# Substitutions in a minibinder against a Ruminococcus protein

The target is the large polyvalent protein-associated domain-containing protein from Ruminococcus.

Target sequence: MRDYVIYDMYTDDRMFRYEVYKHPNGMYEVCVQSREAEDFAVNEQYLYCDIPEEVTHFTDTLERAIEIGDCKLYCLIGEYLARCS

Starting binder sequence: RFLDIEVPNFEFEEDSEDEEIYYLLQVLKYAIENDASEEVIDMFGSELGELLFRRLREESSEGIDEILESFADAWSRYRRRRQ

This is the structural model for those sequences.
């Protein structure tokens, strides 16, 4: 099971993030999430949920996990901007 | 070289204490069905085994410790044979 979020990264507008979890088996889990459509910034907190069309990635090094997460955010930003412009 | 696997985001309908076990079962099943490396399968199999042992000890009757020791021994022999 996931022990603890050991790394995370948000887009500048905080619409997307990824989290990296370390598993007891030694693998790293990368979860990509989007912010809920409604902004609930009361208490300065946003809710995030898994993106149904995305996959969860497991890999064996933290450096690889971060690279994967960064690439996924980059792709999501491009798709989001194309949709909104 | 990296040990990678991508799995779908599985949907779970219930808020259950067993959610962790079901999640790892789905990951392991997917890895086997999609021919993931033996290392990946062994890593998730070991994690699932540890969770099953922990759960069984928490709810255990008098014979559970013997069962858990027997499984651990068999699983260790399986892993060594694969290597």

All structures and outcomes here are computed predictions, and none comes from a binding experiment.

## The binder's strand and the loop before it

What happens when the binder's strand takes the substitution I5->L?

The calculation favors it, and it becomes the baseline, the best design so far and the one on which the next round builds. Both isoleucine and leucine pair with target F58 through a backbone hydrogen bond and rest against that residue. Nearby, the backbone of binder L3 gains a hydrogen bond to target T59, and binder D4 gains one to target H57. Leucine's different branching may let the strand settle more comfortably.

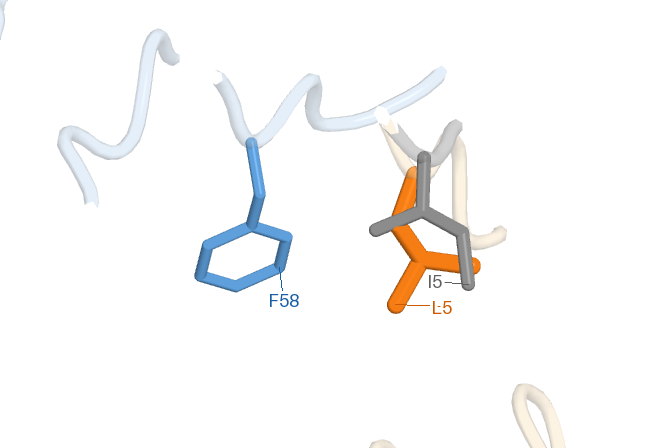
I5->L beside target F58, with the old side chain in gray, the new one in orange and the target in blue. Here and below, any dashes link polar atoms that lie close in one sampled model; the discussion ignores those that don't recur across predictions.

How does the binder fare with F2->P/E17->P/V27->I?

It is expected to be a stronger binder, so all three substitutions carry forward. Binder P2 lies against target R64 as phenylalanine did, I27 keeps the first helix on target F58, and position 17 has no lasting contact. Binder Y23 leaves target F58, and the new bond to target T59 disappears. Prolines may stiffen the loops and isoleucine may fill more space, but their effects cannot be separated.

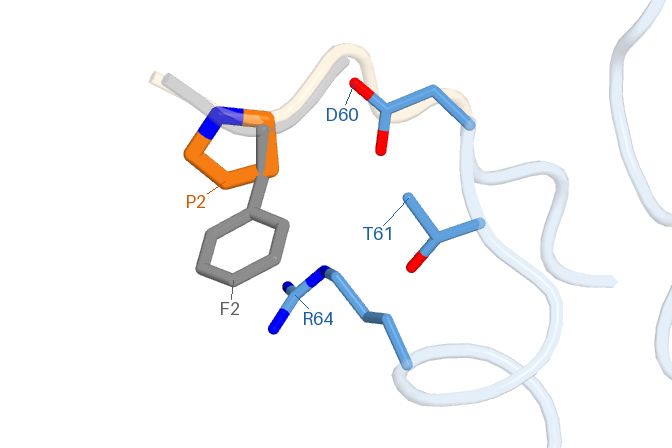
F2->P with target D60, T61 and R64.

What does L3->I/D4->M do at the entrance to the strand?

The pair is disfavored by the calculation and is dropped. Binder I3 preserves the bonds to target D60 and also reaches target M27. Binder D4 had hydrogen bonds to target H57 and T59 and a salt bridge to target R64, whereas methionine only grazes the surface. Either the lost polar contacts or the branched isoleucine could be responsible.

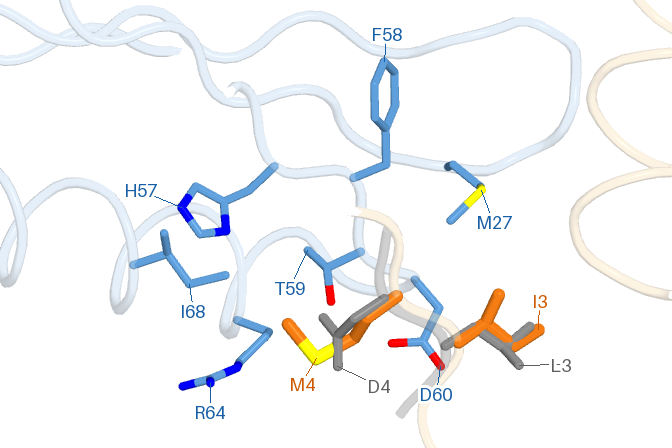
L3->I/D4->M with target M27, H57, T59, D60 and R64.

What comes of D4->H/L5->I/E20->Q/L24->R?

A weaker binder is expected, and the baseline stands. Binder H4 bonds to target H57 but makes no salt bridge. On the first helix, Q20 still touches target M1 and R24 gains a hydrogen bond to target H23, while on the strand E6 loses its bond to target H57. Returning to I5 undoes a favored substitution, which plausibly accounts for part of the decline.

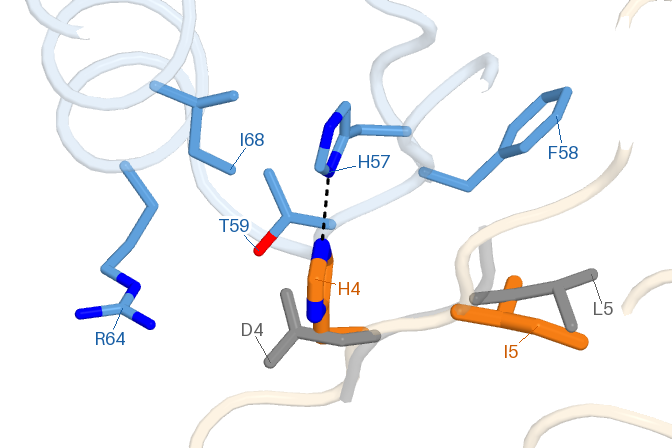
D4->H/L5->I with target H57, F58, T59 and R64.

How does the calculation treat D4->Y/M43->E?

It disfavors them, and neither is kept. Binder Y4 leans on target T59 and I68 and bonds to target H57, but the contacts that binder positions 2 and 4 made with target R64 are gone. On the second helix, E43 stays beside target N25 and loses methionine's contact with target M27. A charge may be a poor neighbor for that nonpolar side chain, although the tyrosine could also contribute.

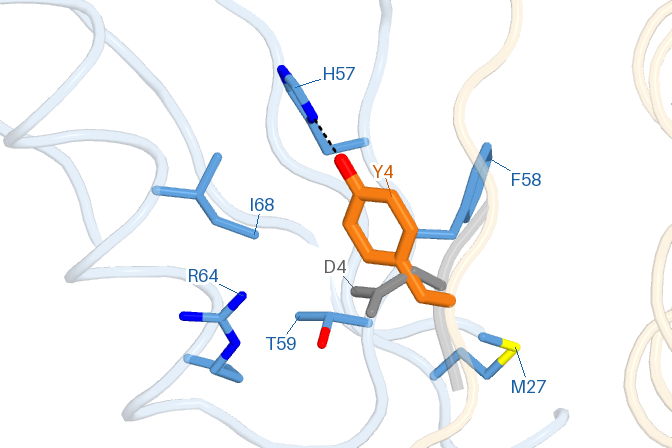
D4->Y with target H57, T59, R64 and I68.

## The first helix and the strand

What is the effect of Y22->R/Y23->R on the binder's first helix?

This design is favored by the calculation and becomes the baseline. Binder Y23 formed a hydrogen bond to target E29, and R23 forms a salt bridge there. Pairing opposite charges is a likely source of the gain, even with the positive target R2 close by. Position 22 has no regular contact before or after, but an indirect contribution remains possible.

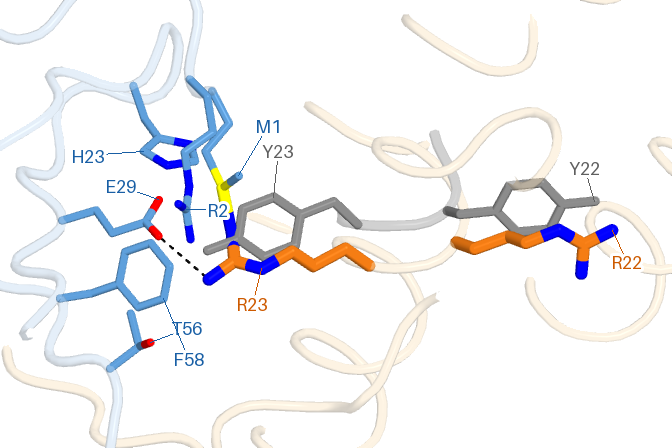
Y22->R/Y23->R with target R2, H23, E29 and F58.

Where does P2->N/V7->L take the design?

It is expected to be a much weaker binder and is set aside. Binder N2 adds hydrogen bonds to target D60 and T61, while L7 keeps the backbone pairing with target T56 and extends to target F58. These added contacts do not explain the result. A looser loop or the loss of valine's preference for strands might.

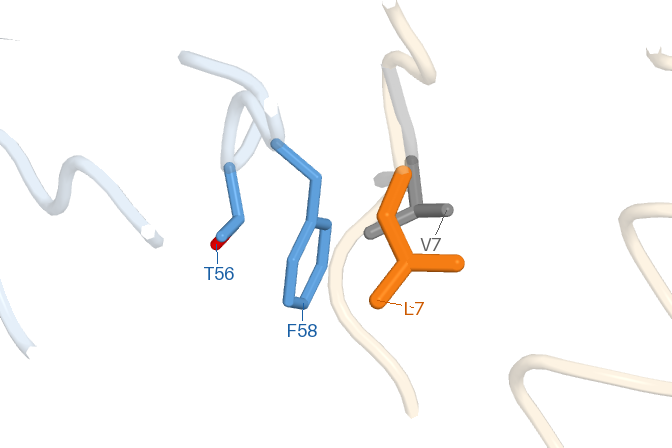
V7->L with target T56 and F58.

What about R1->N/D4->N/L24->F?

The calculation strongly disfavors this set, leaving the baseline in place. Binder R1 and L24 only brushed target D60 and H23, respectively, while D4 engaged target H57, T59 and R64. The variant cannot be placed reliably on the target, so its contacts are unknown and no single substitution can be blamed.

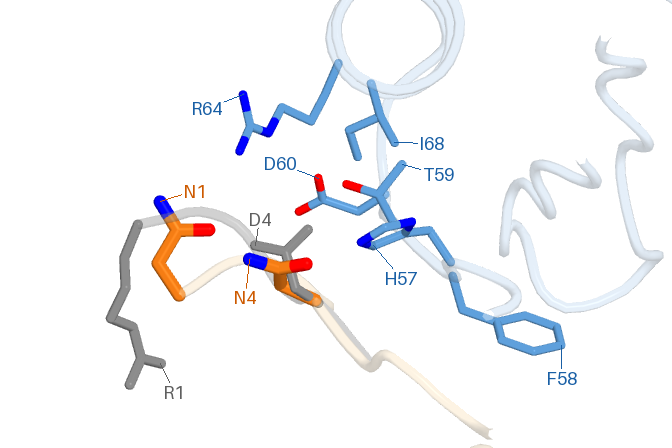
R1->N/D4->N with target H57, T59, D60 and R64.

What does D4->E do by itself?

Predicted binding is about the same, and the baseline keeps D4. The longer glutamate retains the salt bridge to target R64 and rests on target T59, but gives up the hydrogen bonds to target H57 and T59. Binder P2 also loses touch with target R64. Those particular contacts appear to be replaceable.

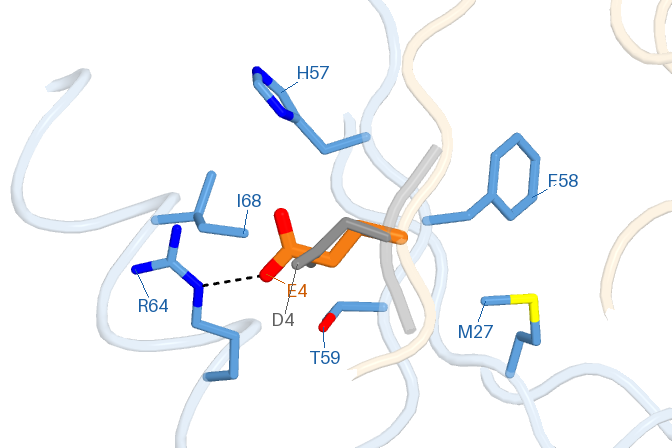
D4->E with target H57, T59 and R64.

How does E6->R/R23->Y/I27->L/F44->Y turn out?

A much weaker binder is expected, and nothing is carried forward. In the baseline, binder E6 lies across target V55 and H57, R23 pairs with target E29, and I27 and F44 both meet target F58. The variant has no dependable bound arrangement to inspect. It reverses the earlier change at position 23 and brings a hydroxyl to a nonpolar patch, either of which might be costly.

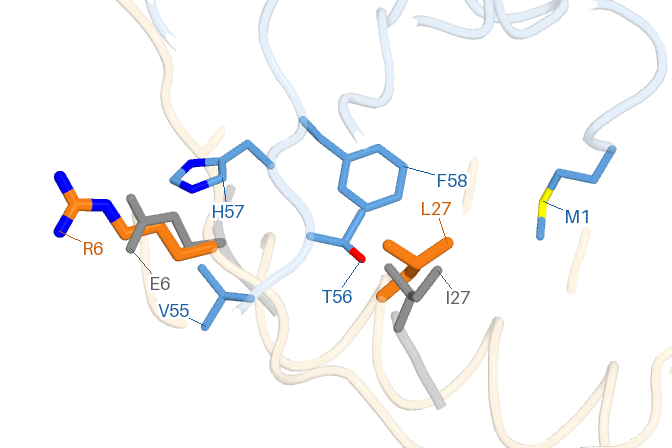
E6->R/I27->L with target V55, H57 and F58.

## The second helix and the strand

What follows from E6->V/M43->A/I64->L?

The calculation favors the combination, making it the new baseline. Binder V6 covers target V55 and H57 without glutamate's hydrogen bond, and binder N9 now touches target V55 as well, though D4 loses its bond to target H57. The small A43 keeps only the contact with target N25, and binder position 64 sits on the third helix with no stable target contact. Valine may suit both the strand and its nonpolar neighbor, but this round does not isolate it.

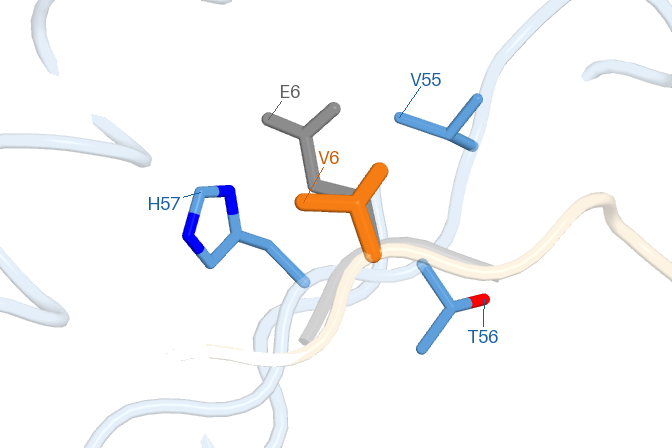
E6->V with target V55, T56 and H57.

How does the design respond to L3->V/D4->N/I27->V/E47->W?

It is expected to be a weaker binder, so the baseline holds. Binder E47 made hydrogen bonds to target H23, N25 and the backbone of M1; tryptophan covers the same area with none of them. Binder N4 lacks the salt bridge, V3 loses some bonding to target D60, and V27 offers target F58 a smaller side chain. The cost may be spread over several of these losses.

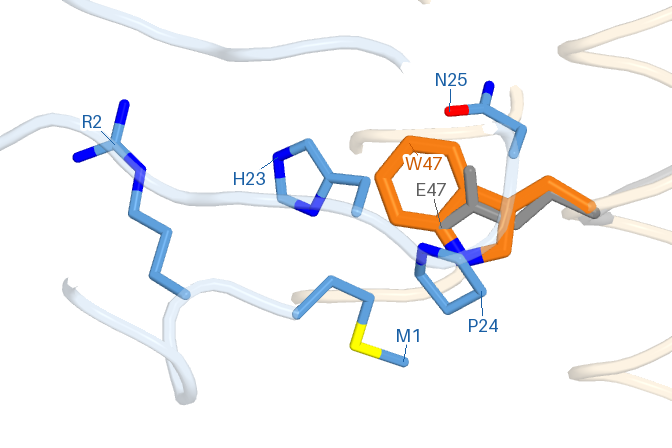
E47->W with target M1, H23, P24 and N25.

What is the result of V6->L/L24->V/F44->L/L51->F?

The set is heavily disfavored by the calculation and is discarded. Beforehand, binder F44 sat against target M27 and F58, L51 against target M1, and V6 against target V55 and H57, with L24 hardly involved. The variant's position on the target is too uncertain to show new contacts. Every substitution is nonpolar for nonpolar, which suggests that shape matters, whether at the interface or within the binder's fold.

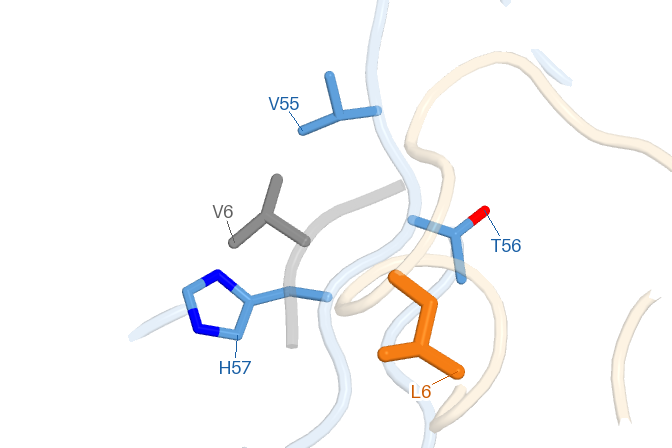
V6->L, overlaid on the earlier design's pose, with target V55, T56 and H57.

What happens with P2->A/E20->R/A43->S/E47->S?

The calculation disfavors them, and the baseline is unchanged. Binder S43 gains a hydrogen bond to target N25, but S47 seems too short to reproduce glutamate's bonds in that region. Binder A2 leaves target R64, and R20 loses the bond that E20 made to the backbone of target R2. Losing E47 again accompanies a decline, though again among other changes.

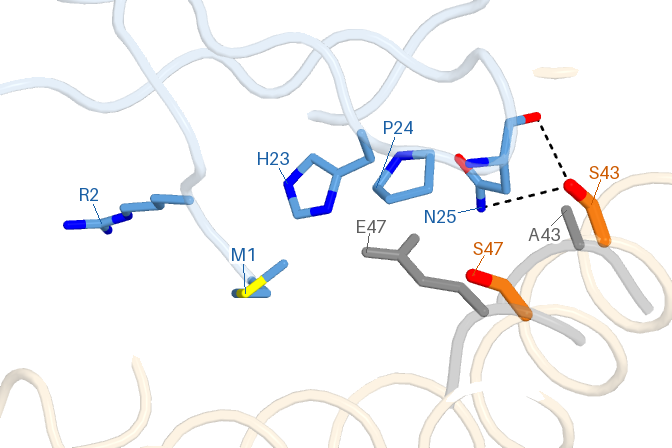
A43->S/E47->S with target M1, H23, P24 and N25.

How does L5->F/V7->I/E47->A/R54->L compare with the baseline?

This variant is expected to be a far weaker binder and is not kept. Binder F5 and I7 maintain the backbone pairing with target F58 and T56, and position 54 loses only a glancing contact with target M1. Binder A47 has none of glutamate's hydrogen bonds and scarcely reaches target N25. That loss is a plausible cause, perhaps compounded by extra bulk from F5 and I7 around target F58.

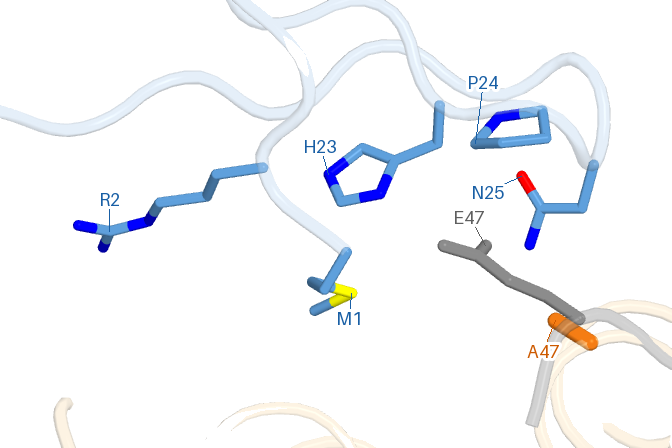
E47->A with target M1, H23, P24 and N25.

## Around target F58, T59 and R64

What does the calculation make of L3->I/L5->R/L24->F?

It strongly disfavors the trio, which is dropped. Binder L3 and L5 lay against target D60 and F58 and paired with their backbones, but the variant yields no trustworthy complex. Placing a charged arginine against the aromatic target F58 is a likely problem. Still, I3 and F24 have each appeared in another disfavored design and may share responsibility.

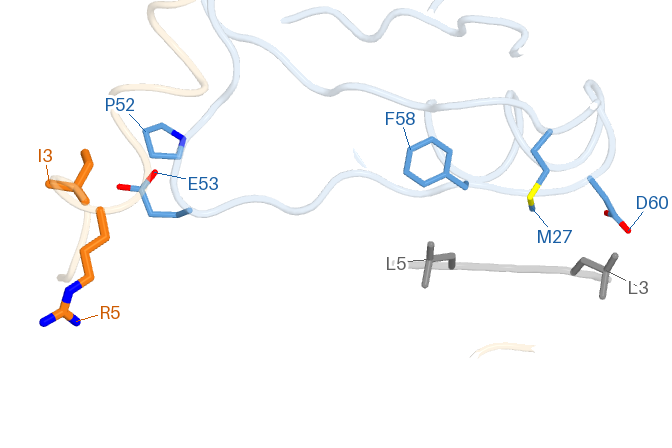
L3->I/L5->R, overlaid on the earlier design's pose, with target M27, F58 and D60.

What does D4->T do alone?

It is neither favored nor disfavored by the calculation, and D4 stays. Binder T4 forms a hydrogen bond to the backbone of target F58 in place of aspartate's contacts with target H57, T59 and R64. The salt bridge therefore looks dispensable, and its loss alone is a doubtful explanation for the earlier declines involving position 4.

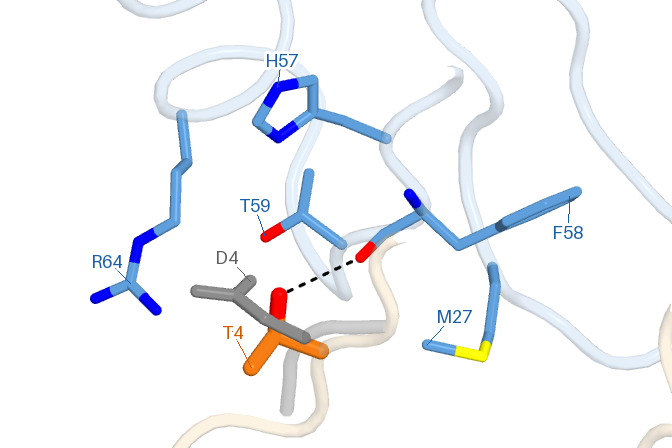
D4->T with target H57, F58, T59 and R64.

How does the binder fare with R1->G/D4->E/G63->A/L68->A?

It is expected to be a stronger binder, and these substitutions join the baseline. Binder E4 keeps the salt bridge to target R64 and lies against target T59, while G1, A63 and A68 make no persistent contact. Because D4->E alone made little difference in an earlier baseline, the gain may come from the others, perhaps through alanine steadying the third helix in place of glycine. The contacts leave the cause open.

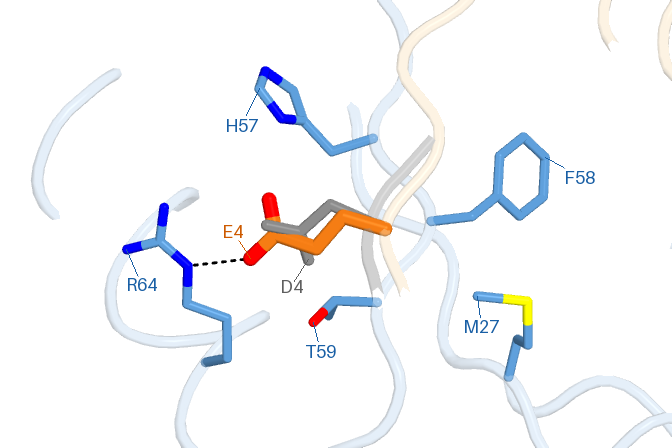
D4->E with target H57, T59 and R64.

## The whole interface

That design is the best overall and is expected to be a much stronger binder than the starting one, with a confidently predicted interface.

Final binder sequence: GPLELVVPNFEFEEDSPDEEIRRLLQILKYAIENDASEEVIDAFGSELGELLFRRLREESSEALDEIAESFADAWSRYRRRRQ

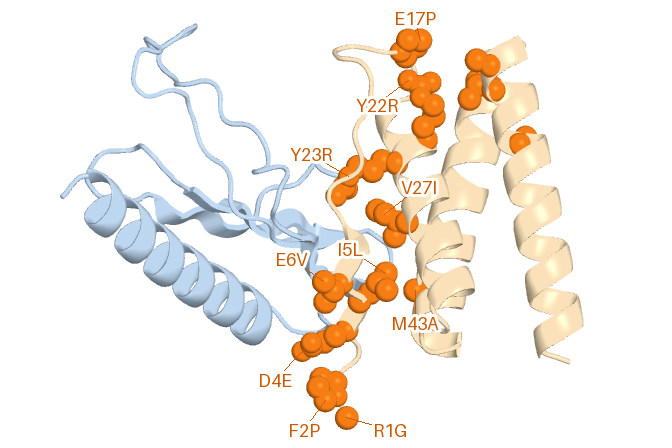
The whole final complex, with the target in pale blue, the binder in pale orange and side chains that differ from the start as orange spheres.

The predictions favor a binder that pairs its backbone with the target's, using binder L3, L5 and V7 opposite target D60, F58 and T56, with binder N9 adding hydrogen bonds beyond the strand. Leucine at position 5 is the only substitution favored in isolation. Valine at position 6 fits over target V55 and H57, and position 4 accepts aspartate, glutamate or threonine.

Beside that strand, the favored designs cover target F58 and M27 with nonpolar side chains from binder L5, I27, V40 and F44, while binder E20 and L51 rest on target M1. Polar partners complete the site: binder R23 pairs with target E29, and binder E47 reaches target H23 and N25. Alanine is enough at position 43.

The predictions argue against putting charge or more bulk at binder positions 5 and 7, replacing F44, or exchanging E47 for a side chain that loses its hydrogen bonds. Designs that replace binder P2 or L24 are also disfavored. All these cautions come from rounds with several substitutions, so each is an inference about its position.